# Substitutions in a nanobody designed against a YbjN domain-containing protein

The nanobody covered a surface of β-strands and adjoining loops on the YbjN domain-containing protein of *Actinomadura rubrobrunea*. This surface included a cluster of aspartates, a patch of aromatic and aliphatic side chains, and several asparagines. All structures and binding outcomes described here were computational predictions, and none was measured.

Target sequence: MDKNELRDYWMNLLQKEGFRPEVDDDGDIVFKFEGGWYYIFPGEDDMYFHLIYPNFWPIESEEERARALLAANEATRETKVAKVFLAGNGENVWATAELFCGDPSAVEPVLNRCLRAIGAAVHMFREKMRSDN

Starting nanobody: QVQLVESGGGLVQPRGSLRLSCAASGFTSNIIKMSWYRQAPGKEREMVSTIYYIDDSTNYSDSVKGRFTISRDNAKNTVYLHMNSLKPEDTAVYYCNAVTPSGQPWGQGTQVTVSS

Computed backbone of the complex, before any changes:
Amino acid sequence: MDKNELRDYWMNLLQKEGFRPEVDDDGDIVFKFEGGWYYIFPGEDDMYFHLIYPNFWPIESEEERARALLAANEATRETKVAKVFLAGNGENVWATAELFCGDPSAVEPVLNRCLRAIGAAVHMFREKMRSDN
Amino acid sequence: QVQLVESGGGLVQPRGSLRLSCAASGFTSNIIKMSWYRQAPGKEREMVSTIYYIDDSTNYSDSVKGRFTISRDNAKNTVYLHMNSLKPEDTAVYYCNAVTPSGQPWGQGTQVTVSS
Repeated sequence: MDKNELRDYWMNLLQKEGFRPEVDDDGDIVFKFEGGWYYIFPGEDDMYFHLIYPNFWPIESEEERARALLAANEATRETKVAKVFLAGNGENVWATAELFCGDPSAVEPVLNRCLRAIGAAVHMFREKMRSDN
Repeated sequence: QVQLVESGGGLVQPRGSLRLSCAASGFTSNIIKMSWYRQAPGKEREMVSTIYYIDDSTNYSDSVKGRFTISRDNAKNTVYLHMNSLKPEDTAVYYCNAVTPSGQPWGQGTQVTVSS
């Protein structure tokens, strides 16, 4: 499956599940879910599913960056499938669900579980950051 | 909002090189990816290159692969397009674009002219 076919597959899947996805000018998929903007980057590898919730916690100081690293580690450890990490030079925090699958159709039964995994990881990250004393 | 300003365009000979800069200002911590586009007279705007802030991975159109390199300097909030082995068909106005949750701002463009 080439990149355009893979993108069309993810678009159709999201629409089937009740989302309103759009393709941006770069060819990436974006959709809104529970007040946040989510991305799928189709890429060149049709065996790779990459669901992204970007930039949900801006980092404003070196102290906050150090705390965010610990919180990201905890959130990733405590959830299945989801990763939480600082992007770029530690300017913001991202959450992803990333899977290798032999066929893109394997994602269909687990798409909503991936979204819930990201949600749980983001919640754990936020709780850890807010409980800091 | 993010504001973008391109610079570095100009007149260059074939097989020459040029570096374009796109300086970002404003609320830059929410940028997801930045891209260069170009538009030649009478043609549609086309993607040239994209850099993804998640991991600095890059994407290039087939027409520029191996000749152009996109990079960024986070400390300066600036993305570069290093253009080598320039051809007359690279003549265009080059625009930078940022994608953020709140919108996709564009720069005003910088002219690149490769003389025949």

Residues were numbered sequentially along each chain, without an antibody numbering scheme. Each step was made on, and compared with, the best design so far, termed the reference.

## 1. K33R

Binder Lys33, in CDR1, formed salt bridges with target Asp24, Asp26 and Asp28. The K33R variant was predicted to bind worse and was not kept. Its position on the target was uncertain. Since arginine retains the positive charge, its broader guanidinium group may have fitted less well among the carboxylates.

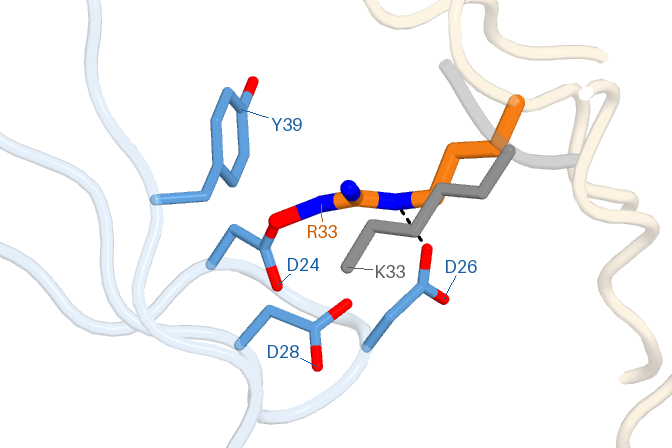
K33R near target Asp24, Asp26, Asp28 and Tyr39, with the old side chain gray, the new one orange and target residues blue. Throughout, dashed lines are the polar contacts of just the one model drawn; the description keeps to bonds found in a majority of the models.

## 2. I54T

I54T replaced a CDR2 isoleucine that lay against target Ile52, Phe85 and Trp94. Predicted binding was weaker, and the starting design remained the reference. No reliable arrangement of the complex emerged, but the smaller, more polar threonine probably suited this hydrophobic patch poorly.

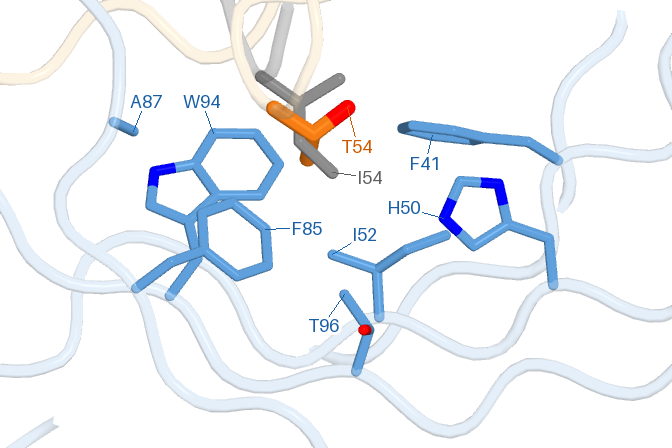
I54T among target residues including Ile52, Phe85 and Trp94.

## 3. T28I

Thr28, in CDR1, had no persistent contact with the target. T28I gave a large predicted gain and became the reference. Ile28 only grazed target Asn89 and Glu91, too little to explain the size of the effect. An influence on the conformation of CDR1 was one possibility.

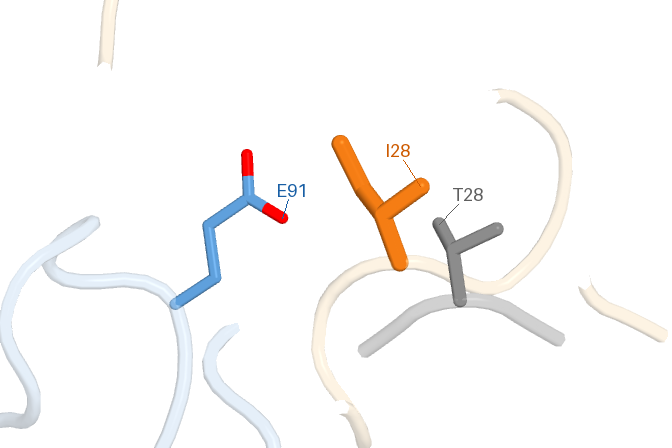
T28I beside target Glu91.

## 4. K33T

K33T put threonine in place of the CDR1 lysine that bridged the three target aspartates. It was expected to reduce affinity greatly, so lysine stayed. The variant could not be placed with confidence; a short, neutral side chain presumably left the acidic cluster without a countercharge.

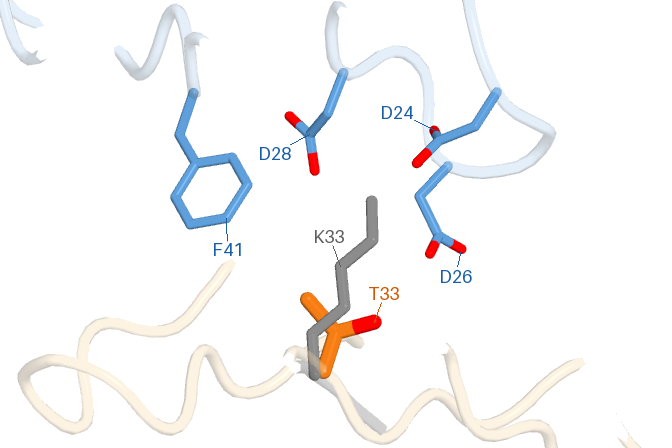
K33T laid onto the reference pose, with target Asp24, Asp26, Asp28 and Phe41.

## 5. K33S

The same lysine, paired with target Asp24, Asp26 and Asp28, was changed to serine. The predicted loss was large, and the reference was unchanged. The bound geometry was again unresolved. Serine can form hydrogen bonds, but probably lacked both the reach and the charge to replace the salt bridges.

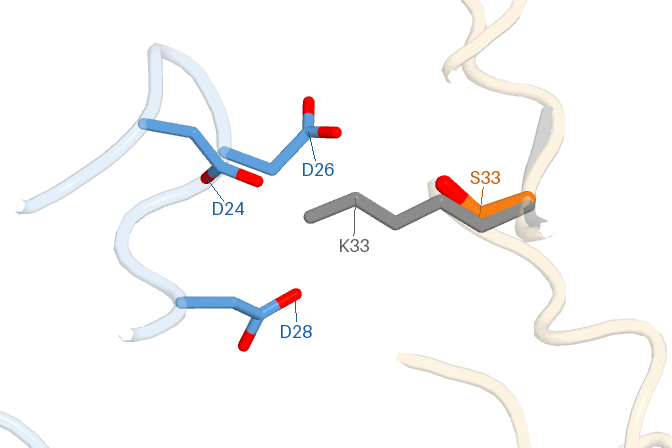
K33S laid onto the reference pose, with target Asp24, Asp26 and Asp28.

## 6. Q104R

Gln104, in CDR3, made only glancing contact with target Asp25. With Q104R, the nanobody was predicted to bind much better, and the substitution joined T28I in the reference. Arg104 formed salt bridges with target Asp25 and Asp26. The gain likely came from bringing a long, positively charged side chain to this acidic loop.

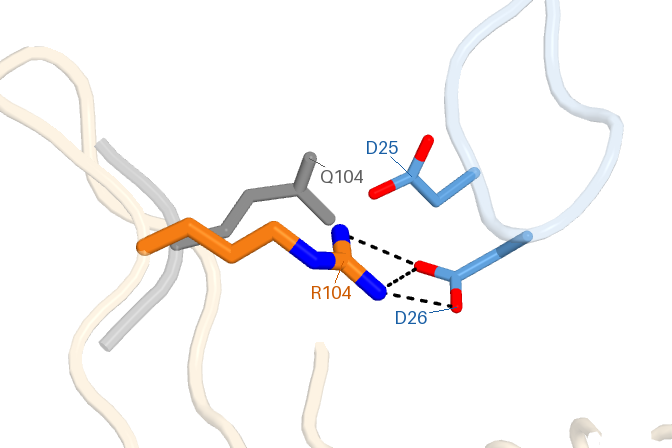
Q104R beside target Asp25 and Asp26.

## 7. P101N

P101N replaced a CDR3 proline that had no consistent partner on the target. It was predicted to be helpful and was carried forward with T28I+Q104R. Asn101 hydrogen-bonded to target Asn55 and the backbone of target Pro54. Elsewhere, framework Asn74 gained a hydrogen bond to target Asn89, while binder Arg104 lost its salt bridge to target Asp25. Proline cannot donate hydrogen bonds, and the new polar contacts plausibly outweighed the lost bridge.

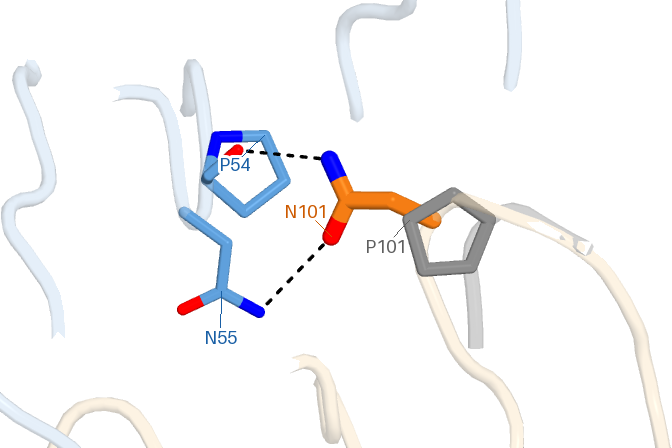
P101N beside target Pro54 and Asn55.

## 8. K33H

K33H introduced an imidazole ring where the CDR1 lysine met the target's aspartate cluster. Predicted binding was weaker, and the substitution was dropped. His33 rested against target Asp26 and Phe41 and hydrogen-bonded to Asp28, but formed no salt bridges.

Binder Ile32 gained contact with target Phe41. However, framework Tyr37 lost its packing against target Asp25 and its hydrogen bond to the Asp26 backbone, and binder Tyr52 lost its hydrogen bond to target Asp28. Histidine, shorter than lysine and mostly uncharged at neutral pH, seemed unable to sustain this polar network.

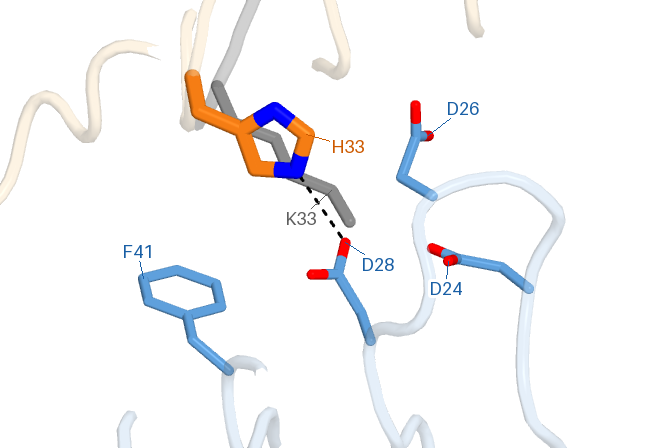
K33H with target Asp24, Asp26, Asp28 and Phe41.

## 9. S29A

Ser29, in CDR1, lay against target Glu91 and made a backbone hydrogen bond to target Asn92. S29A was predicted to be harmless but offered no clear gain, so serine was retained. Ala29 kept both contacts, suggesting that the hydroxyl was dispensable. Binder Tyr53 gained a backbone-to-backbone hydrogen bond with target Gly88, and binder Ile54 reached target Phe41, while binder Asn74 lost its hydrogen bond to target Asn89.

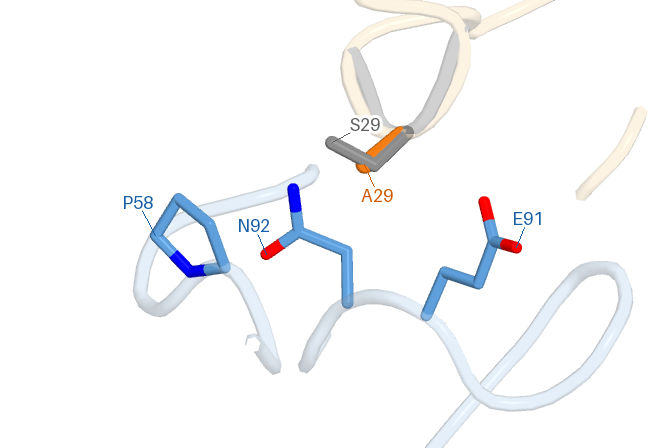
S29A near target Pro58, Glu91 and Asn92.

## 10. K33V

K33V exchanged the CDR1 lysine, the partner of target Asp24, Asp26 and Asp28, for valine. This was predicted to be very harmful and was not adopted. The model of the complex was too uncertain to assign contacts. As with threonine and serine, the likely cause was the loss of a positive charge able to reach the carboxylates.

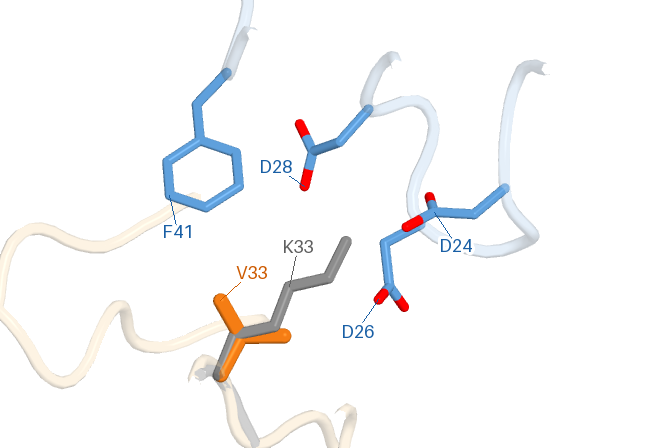
K33V laid onto the reference pose, with target Asp24, Asp26, Asp28 and Phe41.

## 11. I31Y

Ile31, in CDR1, hydrogen-bonded through its backbone to target Asn55. I31Y produced a predicted loss, leaving the reference as it was. Tyr31 preserved the backbone bond, so the contacts did not explain the result. The larger ring may have been harder to accommodate within the loop.

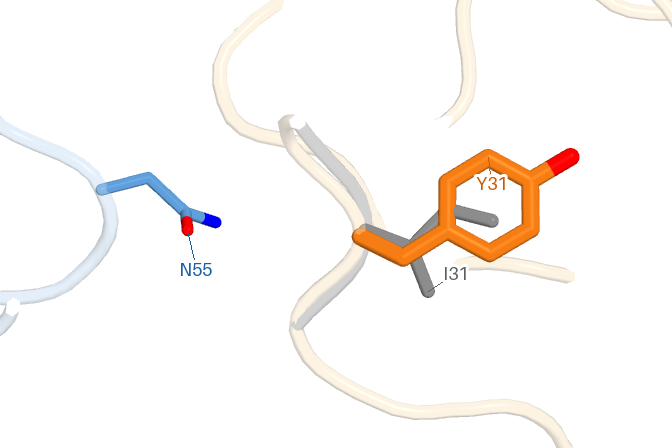
I31Y beside target Asn55.

## 12. N59Y

N59Y replaced a CDR2 asparagine that hydrogen-bonded to target Lys3. Predicted binding was essentially unchanged, and asparagine stayed. Tyr59 leaned against Lys3 without the hydrogen bond. Binder Tyr53 also gained contact with target Trp94, and binder Arg104 recovered its salt bridge to target Asp25. These gains may have roughly offset the lost bond.

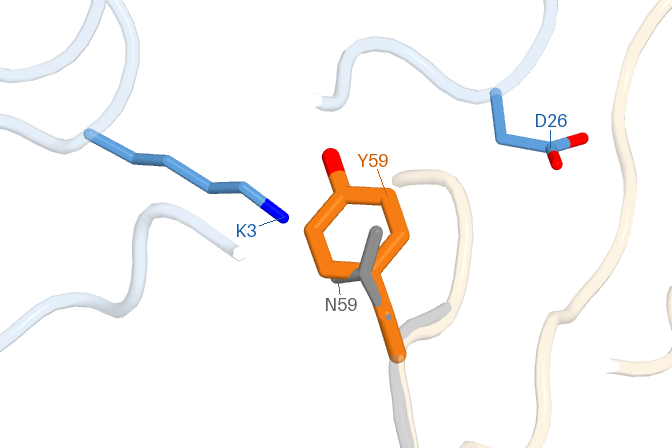
N59Y with target Lys3 and Asp26.

## 13. I54W

I54W placed tryptophan at the CDR2 position where isoleucine touched target Ile52, Phe85 and Trp94. The variant was predicted to bind much worse and was set aside. Trp54 contacted target Phe41, His50, Phe85, Trp94 and Glu98 but no longer Ile52, and binder Asn74 lost its hydrogen bond to target Asn89. The bulky indole probably fitted the patch poorly despite its wider reach. Together with I54T, this suggested that both size and hydrophobicity mattered here.

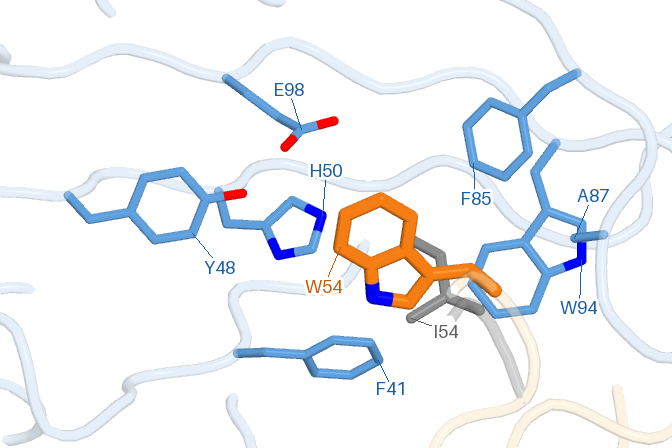
I54W among target residues including Phe41, His50, Phe85, Trp94 and Glu98.

## 14. Y52A

Tyr52, in CDR2, hydrogen-bonded to target Asp28 and packed against both Asp28 and Phe41. Y52A was expected to reduce affinity, so tyrosine was kept. Ala52 retained only the Phe41 contact, pointing to the lost interactions with Asp28 as the likely cause. Binder Tyr53 gained the backbone bond to target Gly88 and binder Asn74 lost its bond to target Asn89, but both shifts had also accompanied the neutral S29A.

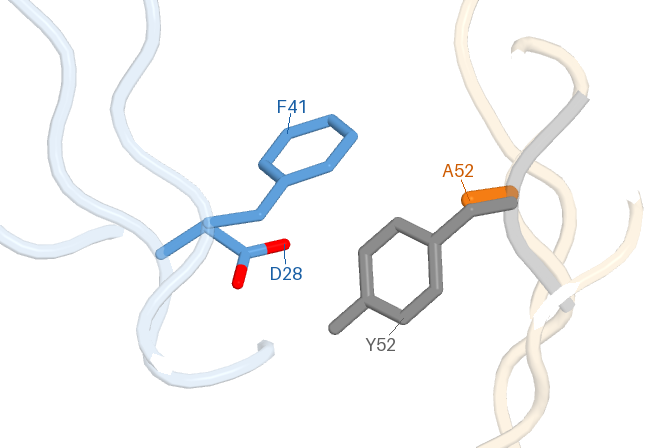
Y52A beside target Asp28 and Phe41.

## 15. S29N

S29N altered the CDR1 serine that touched target Glu91 and bonded through its backbone to target Asn92. Predicted binding stayed about the same, and the reference was retained. Asn29 preserved both contacts. Binder Tyr53 gained the backbone bond to target Gly88 and contact with target Trp94, while binder Asn74 lost its bond to target Asn89. As with alanine, the interactions at position 29 appeared to depend little on the side chain.

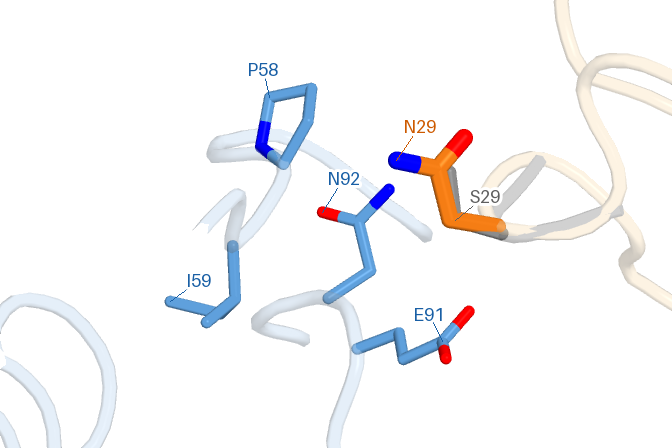
S29N near target Pro58, Ile59, Glu91 and Asn92.

## Final design and preferences of the target

The best design carried T28I+P101N+Q104R and was predicted to bind much better than the starting nanobody. Its interface was modelled with confidence.

Final nanobody: QVQLVESGGGLVQPRGSLRLSCAASGFISNIIKMSWYRQAPGKEREMVSTIYYIDDSTNYSDSVKGRFTISRDNAKNTVYLHMNSLKPEDTAVYYCNAVTNSGRPWGQGTQVTVSS

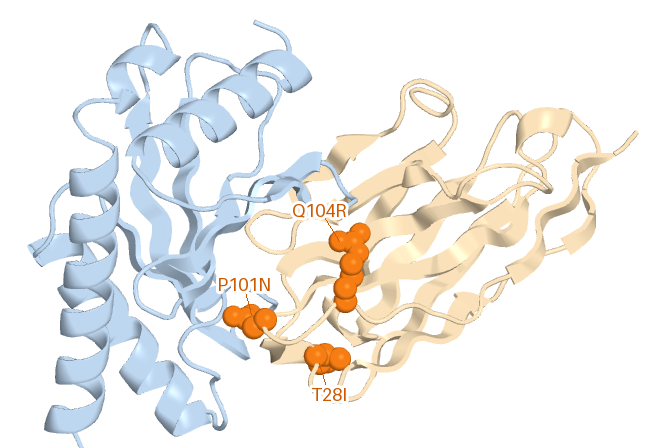
The final complex, with the target pale blue, the binder pale orange and the side chains of T28I+P101N+Q104R as orange spheres.

Opposite the target's aspartates, the predictions favored positive charge and hydrogen-bond donors: lysine at binder position 33, arginine at 104 and tyrosine at 52. Binder Ser35 and Tyr37 also bonded to this region, although neither was varied. The hydrophobic patch was best served by a medium-sized aliphatic side chain, isoleucine, at binder position 54, while binder Ile32, also unvaried, covered target Tyr39, Pro54 and Trp94. The predictions further favored asparagine at binder position 101, facing target Pro54 and Asn55, and isoleucine at 28 and 31 for reasons the contacts left unclear. Binder positions 29 and 59 tolerated the alternatives tried.

The predictions argued against replacing binder Lys33, even with arginine, putting a small polar or bulky aromatic residue at 54, truncating Tyr52, or introducing tyrosine at 31.